Mutating a minibinder against a Rhodothermus hydrogenase maturation protease

Target protease sequence: MKMVIGLGHPLRGDDAAGLEVAALLQSQKPKGVQVLRATDPFRLLAWWEGAEMVIVCDAVCSGAAVGTLHRLDIETTPLPSTWRSVSSHGIGLADVITLAQQLGRMPRRLILYGIEGACFDPGAPLSPAVAEVLPQAAQAILQELPHA

Starting binder, 71 residues: MRRRRRERRRELEERLRELRELKGLALEYFDEYLKRSSDPKSREVIRIIRRFYEKFEREEEEVREELRRLR

Structure prediction before any mutation:
């Protein structure tokens, strides 16, 4: 099973970016791919067990220019200490990855796509720079999926 | 007003159900890990599971408080 998971919170500005990318992908009805959305990264541990490939899309705050699209292949690159998933509030995706590794519940391949955000305030809209990159992010993710 | 309060109440009840599911999963992973716990890194895993479980408990109490205010 191949899956794409959008992480985020719909009502916290740029923290909706991963959810919006998932919505764009879902509207394209990709064959052989399950598209999911979550606010709580803990859910991923149950969802991705035994998966052939998992792509997670999330908003990040790493100091890069707003709208920067980051790609990390966890098989070859450990999660950098500067990766700060906004949707996690101090315990999140990095911790879920650690837990999955220790429980033997990692997918065969895990790729993280991070979208650099600017504003995460409750009720804020997506930043224009973030909104502009969402189609590019969706397209990049589709290209990861062989025979889509 | 009445429709908005009813919809908000429904949202909160669904969130409460979701948090109970997440707590249940945390307990399942805790039990699974204890069955495997000959690994020196076991303290880190237990700490992670505990932090998630405590987060869900805290959020659950917040939802219950808000539900009380809607009565």
């Amino acid at each position: 099973m191949k899956m794409v998971i959008g992480l985020g919170h719909p009502l916290r500005g740029d923290d909706a970016a991963g959810l919006e990318v998932a919505a764009l992908l879902q509207s394209q009805k990709p064959k052989g791919v399950q598209v999911l959305r979550a606010t709580d990264p803990f859910r991923l541990l149950a969802w991705w067990e035994g998966a052939e490939m998992v792509i997670v899309c999330d908003a990040v705050c790493s100091g890069a220019a707003v709208g920067t699209l980051h790609r990390l292949d966890i098989e070859t690159t450990p999660l950098p200490s500067t990766w700060r998933s906004v949707s996690s509030h101090g315990i999140g995706l990095a911790d879920v990855i650690t837990l999955a590794q220790q429980l033997g519940r990692m997918p065969r391949r895990l790729i993280l796509y991070g979208i650099e955000g600017a504003c995460f305030d409750p009720g804020a809209p997506l930043s224009p720079a973030v909104a502009e990159v969402l189609p590019q992010a969706a397209q990049a993710i589709l290209q990861e999926l062989p025979h889509a | 007003m009445r429709r908005r309060r009813r919809e908000r109440r429904r949202e909160l009840e669904e969130r409460l159900r979701e948090l109970r599911e997440l707590k249940g999963l945390a307990l399942e992973y805790f039990d699974e890990y204890l069955k495997r716990s000959s690994d020196p890194k076991s303290r880190e895993v237990i700490r992670i599971i505990r932090r998630f479980y405590e987060k869900f408990e805290r959020e659950e109490e917040e939802v219950r408080e808000e539900l009380r205010r809607l009565r």

The site was a hydrophobic patch formed by target F42, L45, I91, V96, L99 and L103, bordered by the target's charged D40, R43, D95 and R105. The binder lay across it as two helices joined by a loop. All structures, and all judgments of whether a mutation strengthened, weakened or preserved binding, came from computation rather than measurement. Each round mutated the running best, initially the starting binder.

Round 1. The mutations were E18Y, R51L and K55F. E18 had paired with target R43, R51 had touched target I91 and hydrogen-bonded to the G90 backbone, and K55 had paired with target D40. Given these mutations, the model expected greatly diminished binding. Y18, L51 and F55 rested against target R43, I91 and H89 respectively, while binder R15 and L22 lost their contacts. Trading charge pairs for hydrophobic contact probably suited this polar edge poorly.

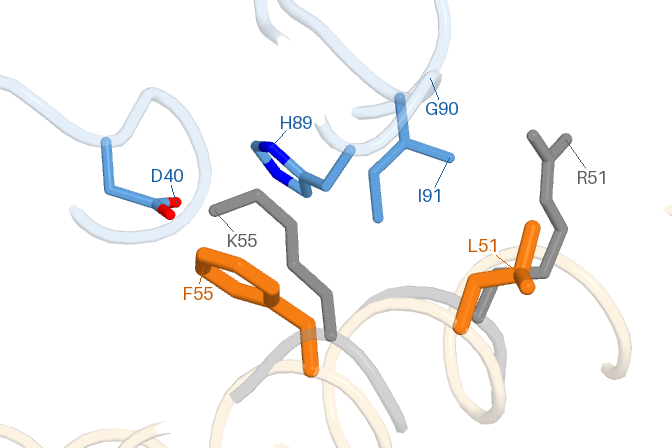
R51L and K55F beside target D40, H89, G90 and I91, with old side chains gray, new ones orange and target residues blue. Throughout, dashed lines are the polar contacts of just the one model drawn; the discussion ignores those that don't recur across predictions.

Round 2. Y33F in the first helix joined R51S and F52W in the second. Y33 had touched target L103, R51 had met target G90 and I91, and F52 had sat among target F42, I91, G92, D95 and V96. Relative to the running best, the variant was predicted to bind far worse. F33 added target Q102, but S51 had no lasting contact, and W52 reached target P41 while leaving G92, D95 and V96. Tryptophan may have been too large for this pocket.

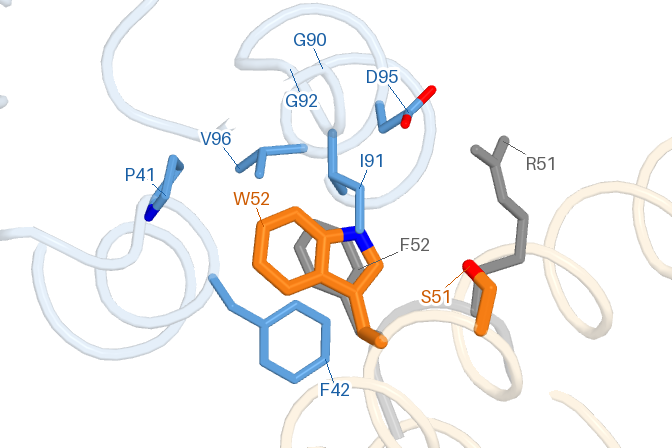
F52W and R51S with target P41, F42, I91, D95 and V96.

Round 3. L25W, R36N and K55V replaced a leucine grazing target F42, a loop arginine bonded to the target L103 backbone, and the lysine paired with target D40. Compared with the running best, this binder showed a loss of predicted affinity. W25 lay against target R43 and A46, V55 met target H89, and N36 found no partner. The added packing apparently did not repay the missing polar bonds.

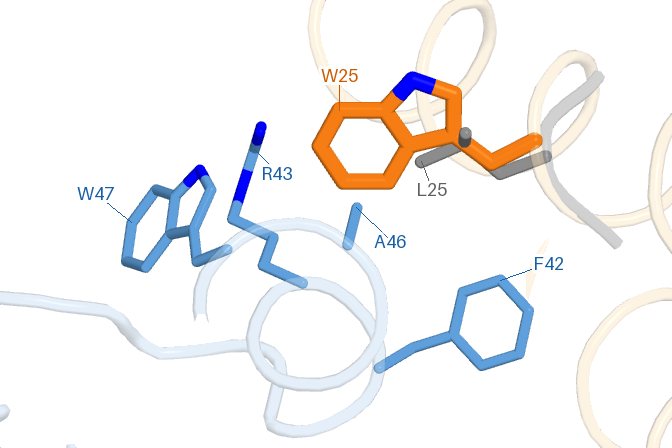
L25W near target F42, R43, A46 and W47.

Round 4. R15E, Y29L and Y33H all fell in the first helix. R15 had paired with target D40, and Y33 had touched target L103. Y29 had covered target F42, L45, L103 and R105 and bonded to the A46 backbone. In a word, the prediction was neutral, so the starting binder stayed. E15 brushed target H9, L29 retained target F42, and H33 retained target L103. Gains elsewhere, including a bond from binder K55 to the target I91 backbone, may have offset the losses, among them binder R36's backbone bond.

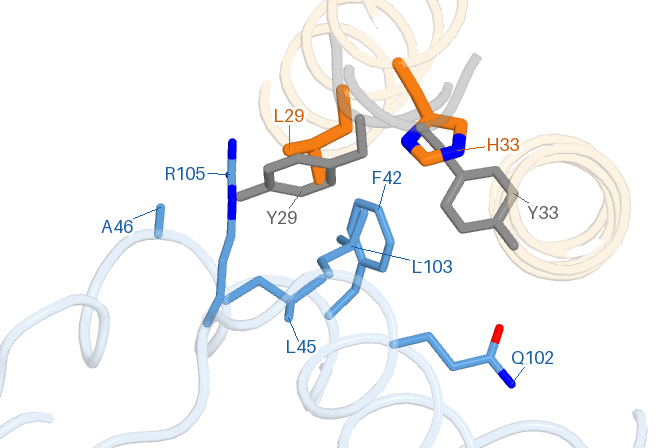
Y29L and Y33H with target F42, L45, A46, L103 and R105.

Round 5. Of the residues changed by E11R, D39T and I48L, only I48 had been in steady contact, lying in the second helix against target D95, T98 and L99. Predicted affinity afterward: improved, and all three were carried forward. L48 kept the same neighbors, and R11 and T39 made no lasting contact in this model. Binder F52 picked up target L99 as binder V45 released it. Leucine's different branching may have fitted better, but the contacts did not clearly explain the gain.

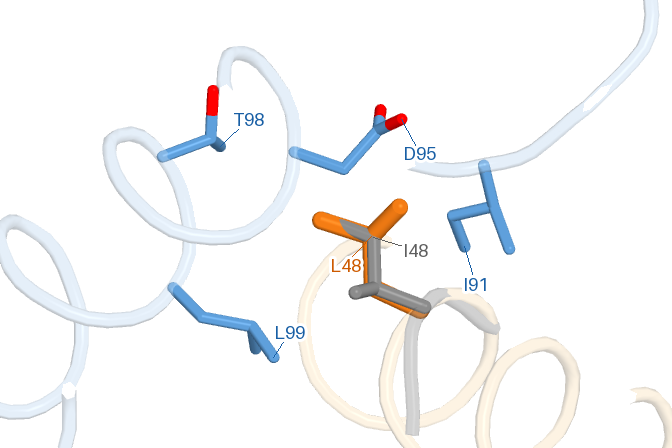
I48L among target I91, D95, T98 and L99.

Round 6. R15E returned alongside E18N and Y29I. R15 had paired with target D40, while E18 had paired with target R43 but also sat near the like-charged D40. Y29 had contacted target F42, L45, A46 and R105. With these mutations the model expected improved binding, and the variant became the running best. N18 hydrogen-bonded to target T39 and R43, I29 rested on target F42 and L45, and E15 skimmed target T39. Binder L22 also reached target F42, and binder K55 bonded to the target I91 backbone. Asparagine plausibly relieved repulsion while keeping polar contact, though its contribution was not isolated.

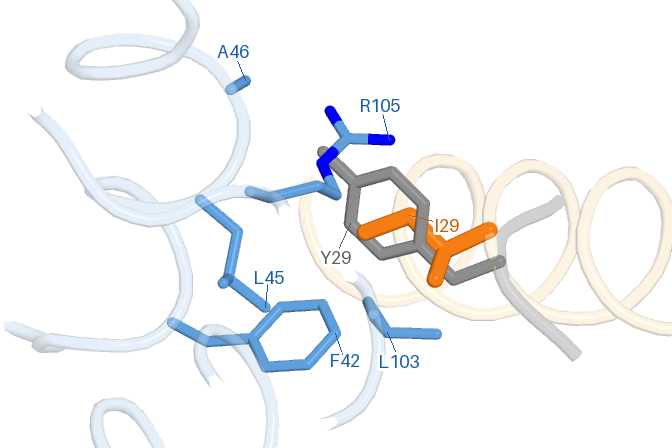
Y29I beside target F42, L45, A46 and R105.

Round 7. The mutations were E15D, L22F and L25A. E15 had been marginal, L22 had lain against target D40, F42 and R43, and L25 against target F42 and A46. The variant was predicted to bind worse than the running best. F22 kept the same partners, D15 had none, and A25 hardly reached target F42, which binder A26 also lost. Enlarging one side chain and shrinking its neighbor may have unseated the first helix.

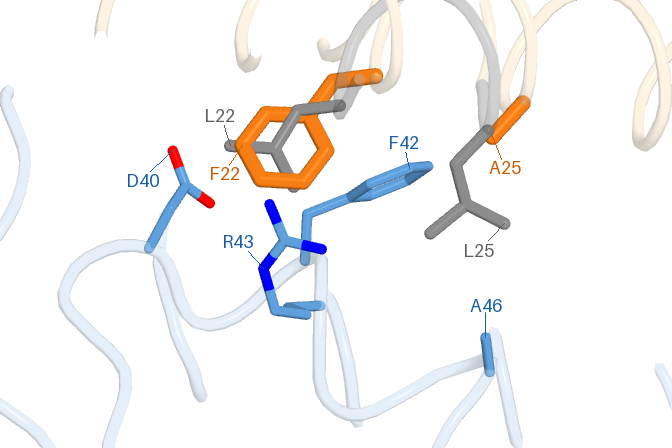
L22F and L25A with target D40, F42, R43 and A46.

Round 8. S42L, I46K and R64L changed a loop serine that grazed target Q102 and two second-helix residues without steady contacts. This binder showed lower computed affinity than the running best. None of the new side chains engaged the target. Binder R36 lost its bond to target L103, but that had been tolerated in round 4, so the cause remained unclear.

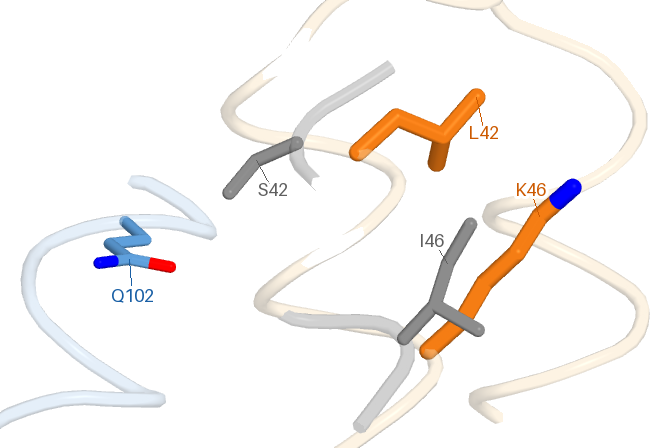
S42L and I46K with target Q102.

Round 9. R2E, R4A and E14A altered early first-helix residues that had no lasting target contact. The computed verdict was neutral, and the mutations were not kept. The replacements also stayed off the target, which probably explained why changing their charges mattered little.

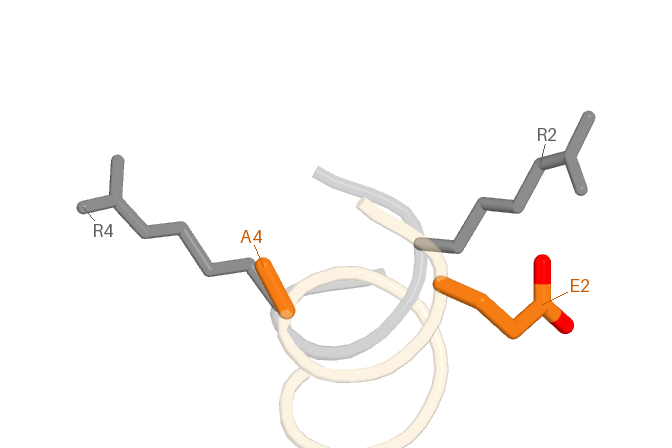
R2E and R4A, with no target residue near enough to draw.

Round 10. E21N, A26S and E32R ran along the first helix. E21 and E32 had formed salt bridges with target R43 and R105 respectively, and A26 had touched target F42. Modelled affinity after the change: reduced. N21 still hydrogen-bonded to target R43 and S26 stayed on target F42, but R32 put a positive charge beside target R105. Poorer charge matching with both arginines was a likely cause.

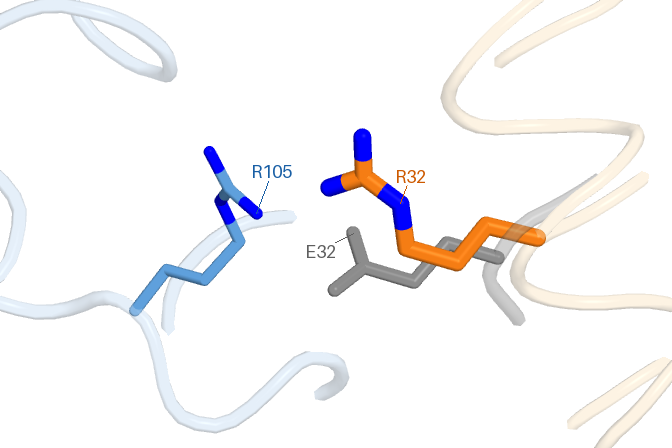
E32R next to target R105.

Round 11. A26V changed the alanine on target F42, while I46K and R69E changed residues outside the interface. The model expected essentially unaltered binding, and the running best stood. V26 still touched target F42, suggesting room for a slightly larger hydrophobic group. Binder E59 gained a bond to target H89, and binder L22 left target D40.

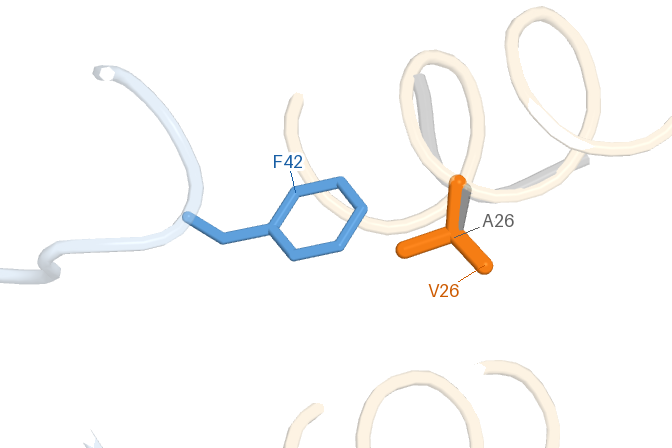
A26V next to target F42.

Round 12. The mutations were R11K, F52Y and E59Y. In the running best, R11 rested on target L11, and F52 on target F42, I91, D95 and V96. E59, near target D40, bonded to target S88 and touched H89. Binding was predicted to be much worse. Y52 bonded to the target G92 backbone but left D95, Y59 had no stable partner, and K11 only brushed target L11. A hydroxyl is costly to bury, and the new bond may not have covered that cost and the lost loop contacts.

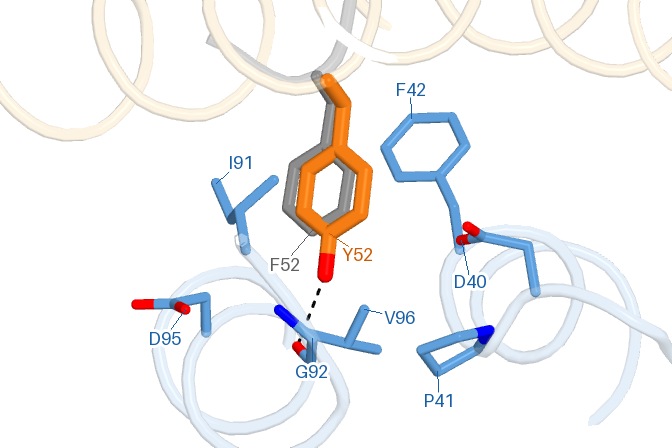
F52Y among target F42, I91, G92, D95 and V96.

Round 13. F52Y was next combined with R11Y and V45L. R11 and F52 began as in round 12, and V45 had touched target L99, Q102 and L103. This binder showed a large loss of predicted affinity against the running best. L45 kept those partners, Y11 grazed target H9, and Y52 met target F42, I91 and L99. Binder L48 came away from target D95 and T98. Two large losses sharing F52Y pointed toward the tyrosine, without isolating it.

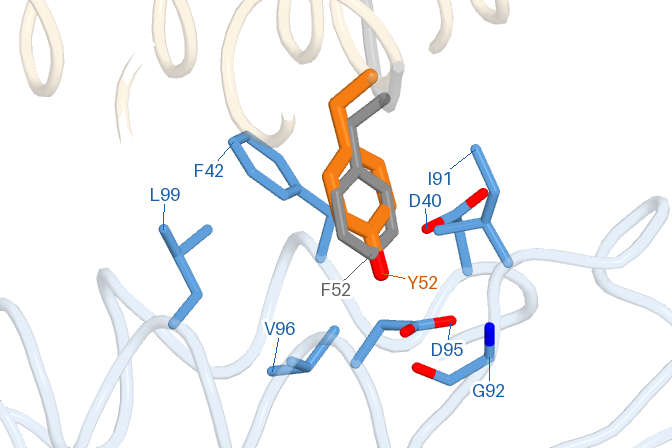
F52Y with target F42, I91, D95, V96 and L99.

Round 14. L22Q, L48H and F52K spanned both helices. L22 had covered target D40, F42 and R43, L48 had covered target D95, T98 and L99, and F52 had filled the pocket beside target I91. In short, the prediction was far worse. The binder could not be placed reliably, so its contacts were unknown. Polar side chains probably removed the hydrophobic surface that matched the patch.

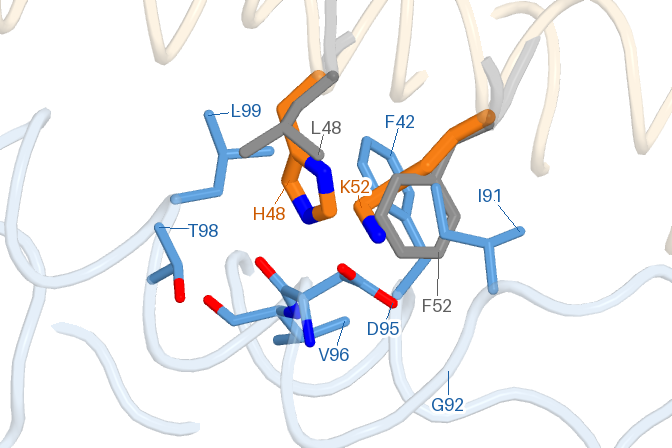
F52K and L48H, overlaid on the earlier design's pose, near target F42, I91, D95 and L99.

Round 15. E32Y, R36I and R51F replaced charged residues that had engaged target R105, the L103 backbone and I91 respectively. Predicted affinity afterward: sharply reduced. Y32 scarcely reached target R105, F51 skimmed target D95, and I36 held nothing steadily. Binder F52 lost its packing against target I91, and binder K55 its bond to that backbone. Hydrophobic groups seemed to find little to grip at the rim.

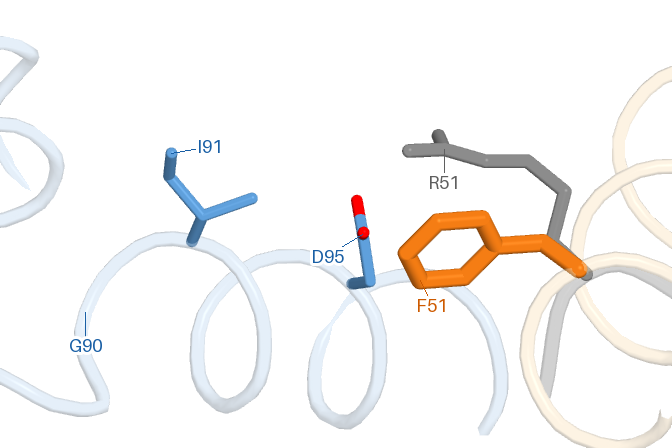
R51F near target G90, I91 and D95.

Round 16. L22V, I29E and F56L changed residues surrounding target F42. L22 had also touched target D40 and R43, I29 target L45, and F56 target D40. The model expected diminished binding. V22 and E29 kept the old partners, and E29 added a salt bridge to target R105, but binder L56 and L25 both lost target F42. Thinner cover around that ring probably outweighed the new charge pair.

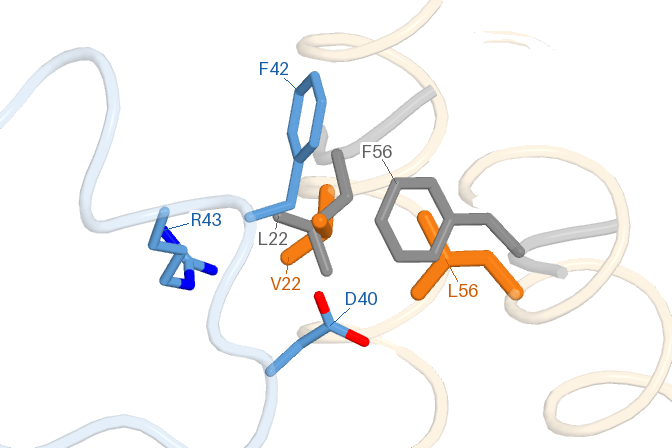
L22V and F56L with target D40, F42 and R43.

Round 17. E32A, Y33M and R36Y lay where the first helix met the loop. E32 had paired with target R105, and Y33 and R36 had held target L103. Relative to the running best, predicted binding was far weaker. M33 only grazed target L103, A32 and Y36 made no lasting contact, and binder I29 left target L45. This end of the interface had apparently loosened.

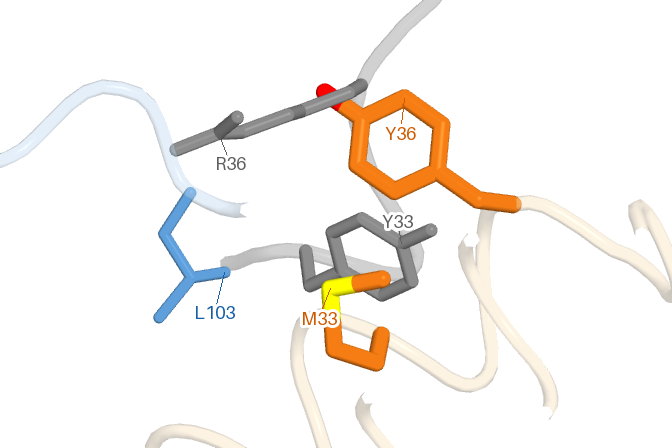
Y33M and R36Y beside target L103.

Round 18. The mutations were E32R, I49V and K55R. E32 had paired with target R105, I49 had touched target L99, and K55 had engaged target D40, H89 and I91. The variant showed a loss of modelled affinity against the running best. V49 and R55 preserved those contacts, and R55 added a bond to target S87, but R32 faced target R105, and binder I29 and R36 lost target L45 and L103 respectively. As in round 10, repulsion was a plausible contributor.

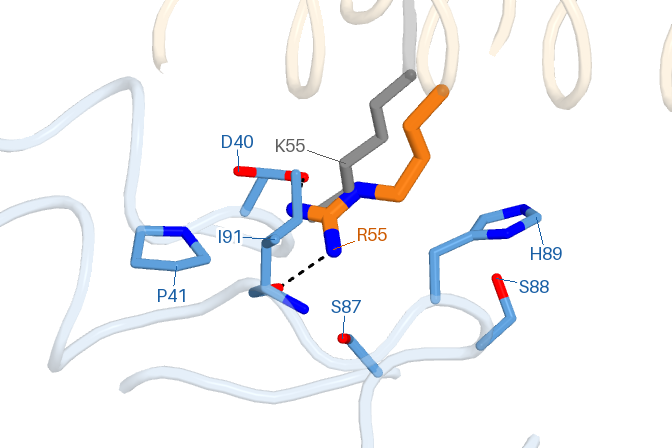
K55R among target D40, S87, H89 and I91.

The best design overall came from round 6. It carried E11R, R15E, E18N, Y29I, D39T and I48L, had a confidently modelled interface, and was predicted to bind better than the start.

Final sequence: MRRRRRERRRRLEEELRNLRELKGLALEIFDEYLKRSSTPKSREVIRLIRRFYEKFEREEEEVREELRRLR

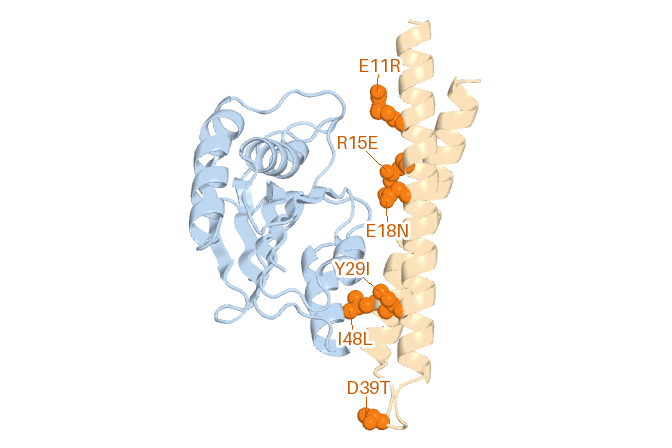
The whole final complex, with the target pale blue, the binder pale orange and side chains that differ from the start as orange spheres.

Because mutations came in groups, the preferences at single positions remained inferences. The predictions favored a close-fitting hydrophobic center, with binder F52 among target F42, I91, D95 and V96, and binder L22, L25, A26, I29 and F56 enclosing target F42. Aliphatic side chains at binder positions 45, 48 and 49 covered the target helix around L99.

At the rim, they favored matched polar partners: a neutral hydrogen-bonding residue at binder position 18, acids at 21 and 32 facing target R43 and R105, and a base at 55 facing target D40. Binder Y33 and R36 held target L103, and binder E59 met target S88 and H89. The predictions disfavored variants with a larger or more polar residue at binder position 52, a positive charge at 32, less cover over target F42, or hydrophobic groups in place of the rim's salt bridges.